# Fitting a minibinder to a DnaD domain-containing protein

How does a binder cover a nonpolar patch surrounded by charged and polar side chains? This site on a DnaD domain-containing protein from Bacillaceae places leucine, isoleucine and alanine among arginines, asparagines and a lysine. Covering it displaces water, which favors nonpolar surfaces but leaves polar groups needing new partners.

Target sequence: MNKQLTDPEFLSFCENAMPIDVVEKFTDNNIRGLENIALRSISTRNKLPANVVNLLVAYFYSHYGNQVYNRNDLARLYDYWASKDVRTMTQAAEMTNEDIEEVLKTLK

Starting minibinder, 92 residues: SREEREIFFLDDIIEPLASAVSDLEEEGGLSEEEIREALKRRVRKLKEELSPRQFRKLRDRVRELRRKYKNDPEDVFVLSKILDAVEDVEGQ

Here is the predicted structure of the unmutated complex.
Amino acid sequence: MNKQLTDPEFLSFCENAMPIDVVEKFTDNNIRGLENIALRSISTRNKLPANVVNLLVAYFYSHYGNQVYNRNDLARLYDYWASKDVRTMTQAAEMTNEDIEEVLKTLK
Amino acid sequence: SREEREIFFLDDIIEPLASAVSDLEEEGGLSEEEIREALKRRVRKLKEELSPRQFRKLRDRVRELRRKYKNDPEDVFVLSKILDAVEDVEGQ
């Protein structure tokens, strides 16, 4: 759905980025305080490859970067992609075609 | 460093508490007292698992984060709920 998230140049950026660098692209470098703690928590879970996590973060914050959201929704989305055995950037890009609001509604 | 590792340890405790506040608030239908009691139950368990020094450090870290993020009303709200529960349990 979001053509930016399927752009080869952006996907190449995600291969070696830090999650915080990805968030900054979608939040005008205005990262909320407790988000730093949440991002570190997600990064240490080891259920998804690091490059896939970067696309997950981009998918989430491209929609929610300037909105109010439940701080748990990123973790729910992480567990959902892990449950689908998302291992490659191609698989992750396919997951970003789903409407994130609809996905999160079904995970609660 | 040892200080950095201690901060990460405390933040790993605080993050689930912040998540619990957000989940309880999202559910709706819970009174402020019911949310407070649910948080206190979690904090009591932590107090049993932590040394007295570690529990004091947890309290101080929550206060520090609330001060640090004072310009974000959602962070202040969440951290204030956690701090209230921690201080209640500390006084028991």

Every structure and binding effect described here is a computational prediction rather than a measurement.

In the starting model, binder helix 1 runs past the target's Arg40, Ile37 and Ala38 toward Asn70, Arg71 and Asn72. Binder helices 3 and 4 meet the target between Arg32 and Ile37. Each variant is made from the best design so far and compared with it, and all changes are in the binder.

## The middle of helix 1 and its neighbors

The first variant, with Glu15→Leu, Ser19→Pro and Asp75→Glu, is predicted to bind worse and is dropped. Originally, binder Glu15 lies against the target's Ile37 and Ala38 and forms a salt bridge with its Arg71. Binder Ser19 hydrogen-bonds to target Asn72, and binder Asp75 to the backbone of target Gly33. The variant cannot be placed reliably on the target, and the loss cannot be assigned to any one change.

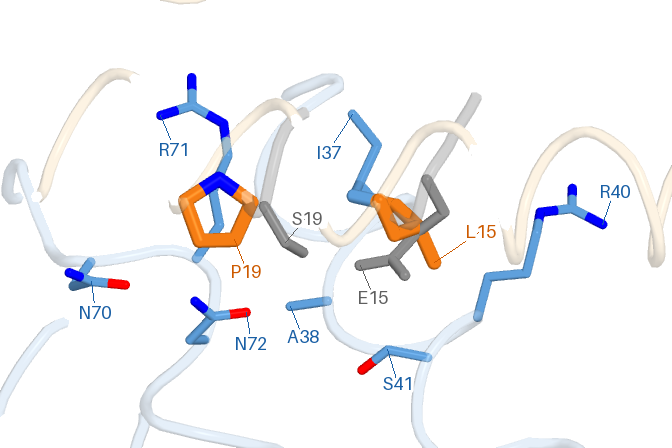
Glu15→Leu and Ser19→Pro, with old side chains in gray, new ones in orange, and target residues including Ile37, Ala38, Arg71 and Asn72 in blue. Here and below, any dashes link polar atoms that lie close in one sampled model; the discussion ignores those that don't recur across predictions.

If the binder undergoes Asp11→Glu, Ala18→Lys and Leu65→Met, the complex is expected to form less readily. Binder Asp11 and Leu65 normally touch target Ile37, while binder Ala18 rests against target Arg71. Lysine beside arginine could be repulsive, but with three changes and no dependable structure, that is conjecture.

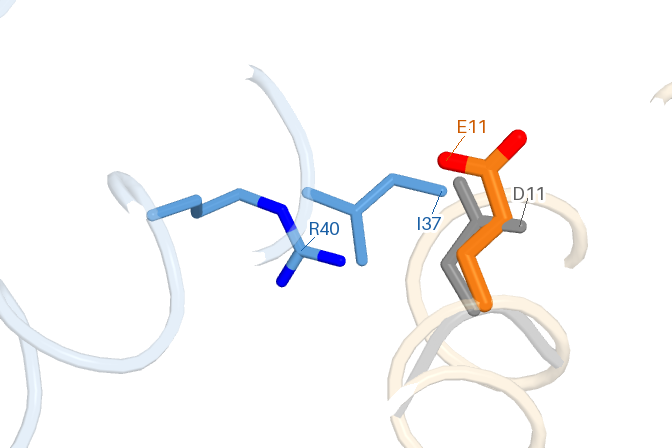
Asp11→Glu, overlaid on the earlier design's pose, near target Ile37 and Arg40.

Once Ala18→Val is introduced alone, predicted binding becomes neither tighter nor weaker. The branched side chain touches target Leu34, whereas alanine touches target Arg71. One contact apparently substitutes for another, and alanine stays.

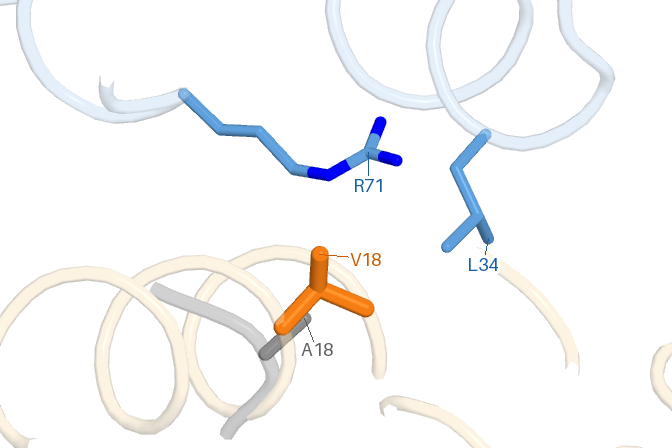
Ala18→Val with target Leu34 and Arg71.

## The arginines around the rim

With Asp72→Ser, the modelled interface is likely as good as that of the best design so far. This binder loop residue gives up a salt bridge to target Arg32, which serine only grazes. Ion pairs near water often contribute little, which may explain the tolerance. The change is not kept.

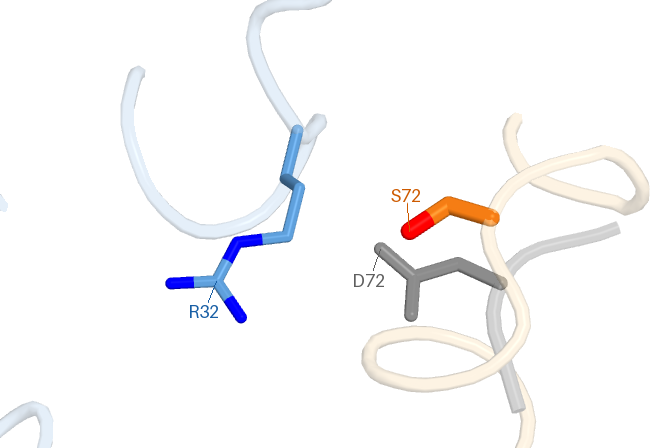
Asp72→Ser beside target Arg32.

The binder with Phe8→Trp matches the best design so far in predicted binding. Either ring on helix 1 lies against target Arg40, as aromatic faces often do with arginine. Elsewhere, binder Asp11 gains a salt bridge to that arginine, while binder Glu26 loses packing against target Asn70. The larger ring brings no net benefit, so phenylalanine stays.

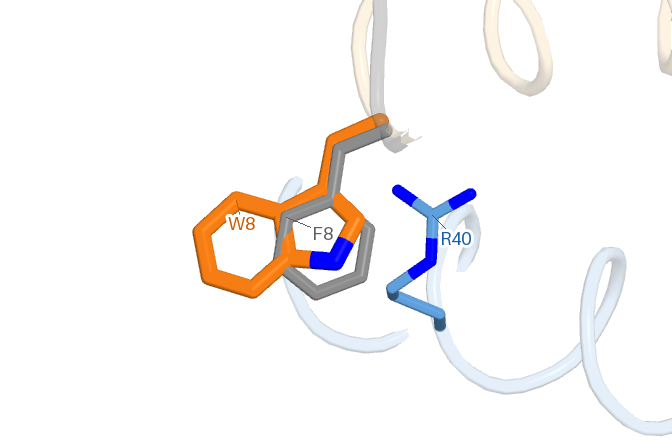
Phe8→Trp beside target Arg40.

Binding after Asp23→Glu is predicted to be stronger, and this variant replaces the starting design as the best so far. On helix 1, aspartate hydrogen-bonds to target Asn72 and pairs with target Arg76. Glutamate carries the same charge with more reach, yet here it only brushes Asn72. The contacts do not explain the gain.

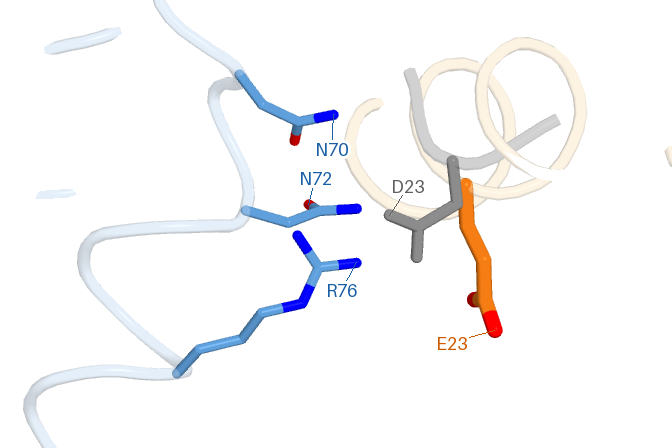
Asp23→Glu with target Asn70, Asn72 and Arg76.

## Polar groups on helices 1, 3 and 4

The variant combining Glu23→Ala, Glu26→Lys and Tyr69→His is predicted to bind far worse and is discarded. Beforehand, binder Glu23 grazes target Asn72, and binder Tyr69 covers target Gly33. Binder Glu26 hydrogen-bonds to the target's Asn70 and pairs with its Arg76, although its Asp73 is also close. Reversing that charge could be costly, but no trustworthy complex emerges, and the other changes may contribute.

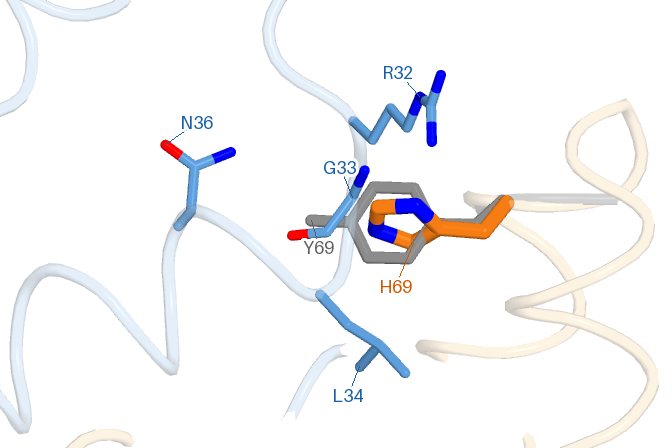
Tyr69→His, overlaid on the earlier design's pose, with target Arg32, Gly33, Leu34 and Asn36.

If the binder undergoes only Tyr69→Phe, the complex is predicted to form less readily, so tyrosine stays. The helix 3 ring that sits over target Gly33 loses just its hydroxyl, yet the binder's placement becomes uncertain. The hydroxyl seems to matter, though the packing contact does not show why.

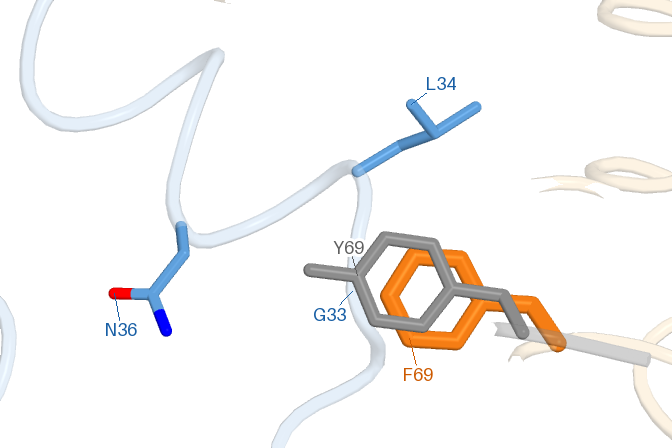
Tyr69→Phe with target Gly33, Leu34 and Asn36.

Once Ser19→Pro is introduced by itself, the design becomes a far weaker binder in the prediction, with no reliable bound structure. Serine hydrogen-bonds to target Asn72 through both side chain and backbone. Proline has neither a hydroxyl nor a backbone NH, so it probably disrupts this pairing and may distort helix 1. Serine is retained.

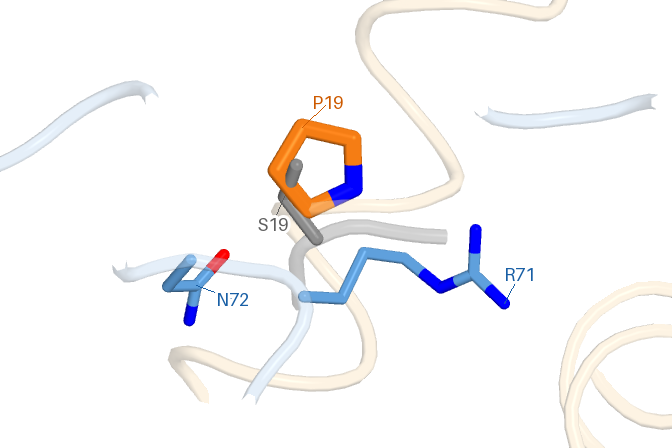
Ser19→Pro with target Arg71 and Asn72.

The computed interface with Phe77→Tyr is likely on a par with that of the best design so far. Neither ring at this helix 4 position makes lasting contact with the target, so the added hydroxyl has no evident partner there. The variant is set aside.

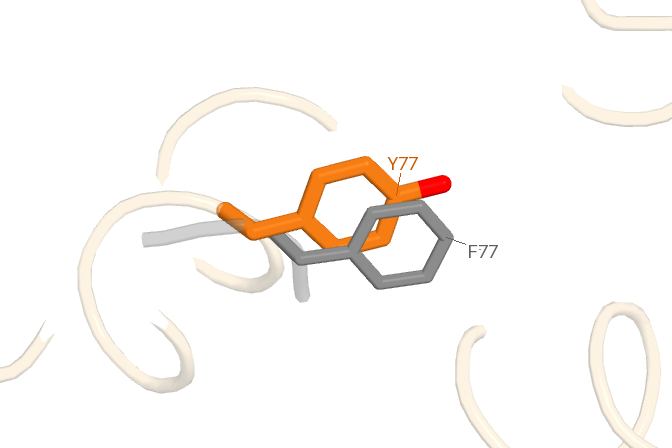
Phe77→Tyr, with no target residue near enough to draw.

The binder with Asp75→Val falls far below the best design so far in predicted binding and is dropped. Aspartate on helix 4 touches target Leu34 and hydrogen-bonds to the backbone of target Gly33. Valine's side chain cannot accept that bond and may leave a backbone NH unsatisfied, although the variant's pose is too uncertain to confirm this.

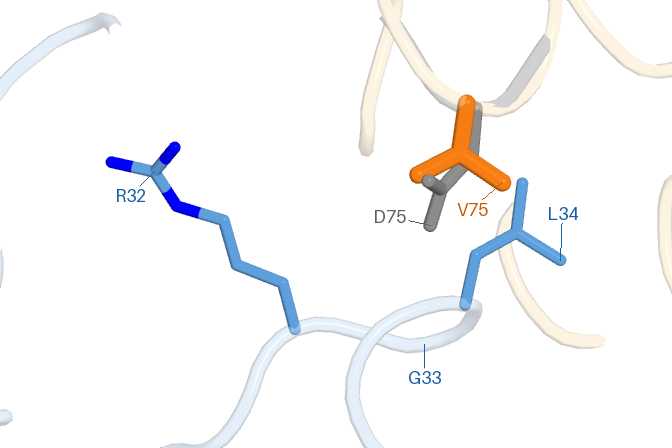
Asp75→Val, overlaid on the earlier design's pose, with target Arg32, Gly33 and Leu34.

## The nonpolar patch and the binder's tail

The variant with Glu15→Leu, Pro16→Ala and Leu79→Phe is predicted to bind better, and all three changes are carried forward. Binder Leu15 keeps glutamate's contacts with target Ile37 and Ala38 but gives up target Ser41 and the salt bridge to target Arg71. Binder Phe79, like the leucine before it, rests on target Leu34. Neither residue at binder position 16 steadily touches the target, though alanine generally suits a helix better.

Contacts also shift along helix 1. The salt bridge to target Arg40 passes from binder Asp12 to Asp11, and binder Ser22 now touches target Asn70 and hydrogen-bonds to the backbone of target Arg71. This variant alone cannot divide the credit.

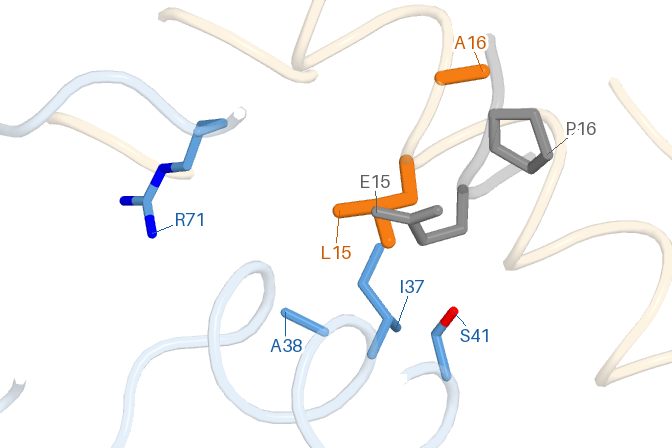
Glu15→Leu and Pro16→Ala with target Ile37, Ala38, Ser41 and Arg71.

If the binder undergoes Gln92→Glu, the complex is expected to form about as readily as before. The terminal residue has no persistent target partner in either form, so the added charge probably goes unused. Binder Ser22 picks up contact with target Arg71, but the change is not kept.

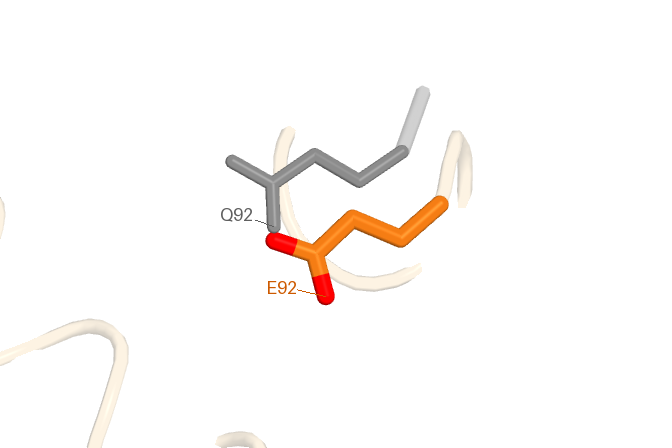
Gln92→Glu, with no target residue close enough to show.

Once Phe79→Leu restores the original helix 4 residue, predicted binding becomes far weaker. Leucine still touches target Leu34, but binder Ser19 loses its backbone hydrogen bond to target Asn72, and binder Ser22 loses its hold on target Asn70 and Arg71. Phenylalanine stays, and its bulk may help seat the binder so that helix 1 meets those residues.

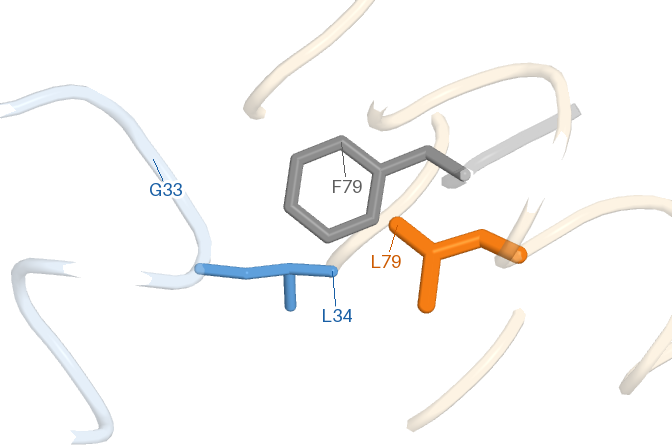
Phe79→Leu with target Gly33 and Leu34.

With Phe79→Trp, the modelled interface is likely far worse than that of the best design so far. Tryptophan reaches the target's Gly33 and Ile37 as well as Leu34. However, binder Ser19 again loses its backbone bond to target Asn72, and binder Glu23 loses a hydrogen bond to target Asn70. Both a smaller and a larger side chain disturb helix 1 contacts, suggesting a narrow size preference for the phenylalanine, which is retained.

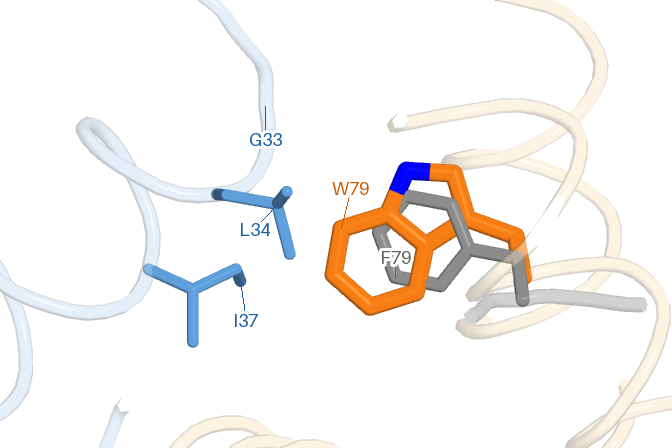
Phe79→Trp with target Gly33, Leu34 and Ile37.

The binder with Ala18→Ser is predicted to underperform the best design so far by a wide margin and is dropped. Both side chains only skim target Leu34 and Arg71, yet binder Ser22 loses contacts with target Asn70 and Arg71, and binder Glu23 its bond to that asparagine. Since valine is tolerated in the starting design, the difficulty may be polarity near the nonpolar patch rather than size.

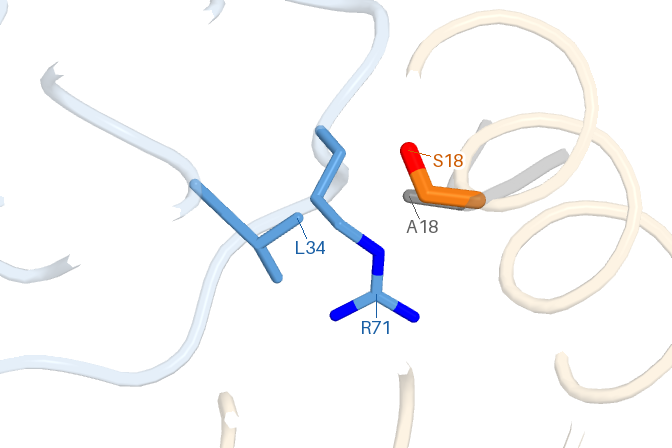
Ala18→Ser with target Leu34 and Arg71.

## Along helices 4 and 1

Binding after Phe77→Tyr, now made in the design containing Leu15, Ala16 and Phe79, is predicted to be far stronger, and the change is carried forward. The residue still has no lasting target contact. Elsewhere, binder Asp11 gains packing against target Arg40, and binder Ser22 against target Arg71, while the salt bridge to target Arg32 moves from binder Glu74 to Asp72.

These shifts do not readily explain so large a gain, though an indirect effect on helix 4 is plausible. Notice that a change that is neutral in one sequence can matter in another.

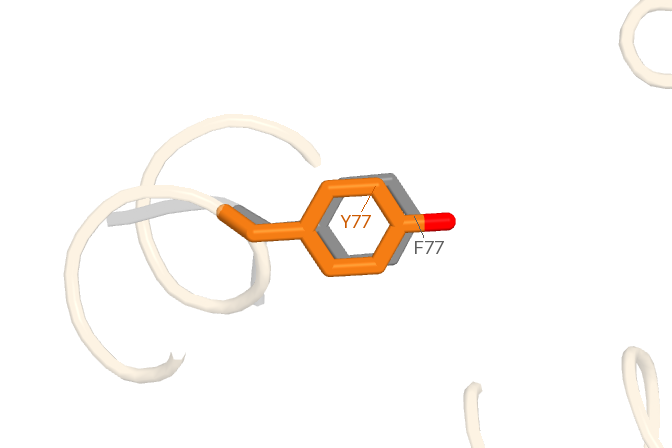
Phe77→Tyr in the later design, with no target residue within drawing range.

The Glu26→Gly variant is predicted to bind far worse and is discarded. Here glutamate lies against target Asn70, hydrogen-bonds to it and pairs with target Lys108. Glycine keeps none of this, and binder Ser22 and Glu23 also lose contacts with that asparagine. Glycine's flexibility may additionally loosen the end of helix 1.

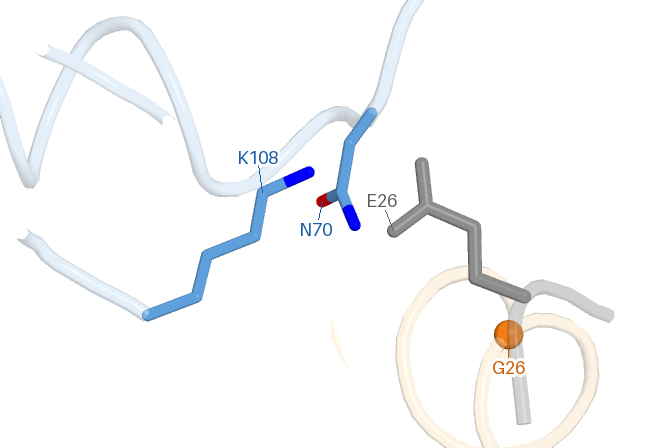
Glu26→Gly with target Asn70 and Lys108.

If the binder undergoes the reversal Leu15→Glu, the complex is expected to form far less readily. Glutamate retains contact with target Ile37 and Ala38 and adds target Ser41, but does not recover its salt bridge to target Arg71. Binder Ser22 also loses contacts with target Asn70 and Arg71. Leucine stays, and probably suits this spot because it covers nonpolar surface without stripping water from a charge.

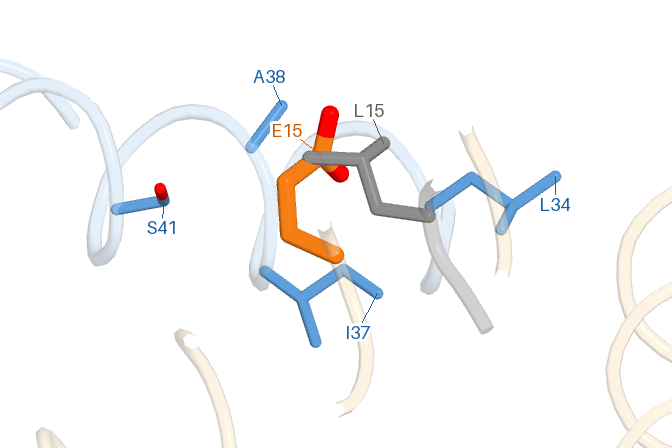
Leu15→Glu with target Leu34, Ile37, Ala38 and Ser41.

## The whole interface

The best design overall carries Glu15→Leu, Pro16→Ala, Asp23→Glu, Phe77→Tyr and Leu79→Phe. It is predicted to bind far better than the starting design, and its interface is modelled with confidence.

Final sequence: SREEREIFFLDDIILALASAVSELEEEGGLSEEEIREALKRRVRKLKEELSPRQFRKLRDRVRELRRKYKNDPEDVYVFSKILDAVEDVEGQ

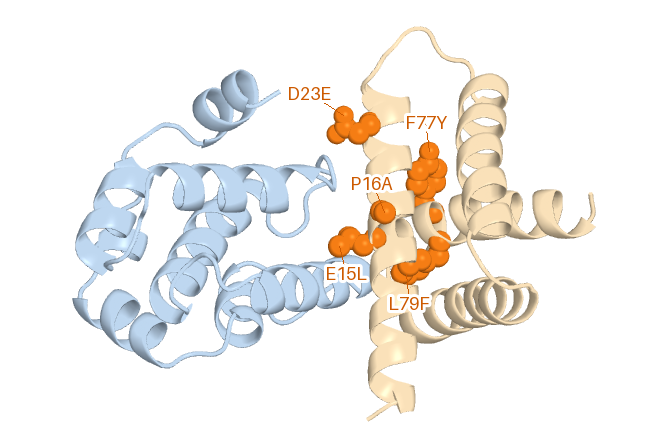
The final complex, with the target in pale blue, the binder in pale orange and side chains that differ from the start as orange spheres.

The predictions favor a closely fitted nonpolar center, with binder Leu15 against target Ile37 and Ala38, binder Phe79 against target Leu34, and a small nonpolar residue at binder position 18. In this setting they also favor binder Tyr77, despite its lack of steady target contact. The contribution of binder Ala16 is never isolated.

Around that center, they favor specific polar partners. Binder Ser19 bonds to target Asn72, binder Ser22 to the backbone of target Arg71, and binder Asp75 to the backbone of target Gly33 and Leu34, with binder Tyr69 covering the glycine. In the final model, binder Glu23 and Glu26 both bond to target Asn70 and pair with target Arg76 and Lys108, respectively. Binder positions 8, 72 and 92 tolerate the substitutions tried.

For the binder, the predictions argue against glutamate at 15, serine at 18, proline at 19, glycine at 26, phenylalanine at 69, valine at 75, and either leucine or tryptophan at 79. They favor filling the nonpolar patch in a way that preserves the hydrogen bonds beside it.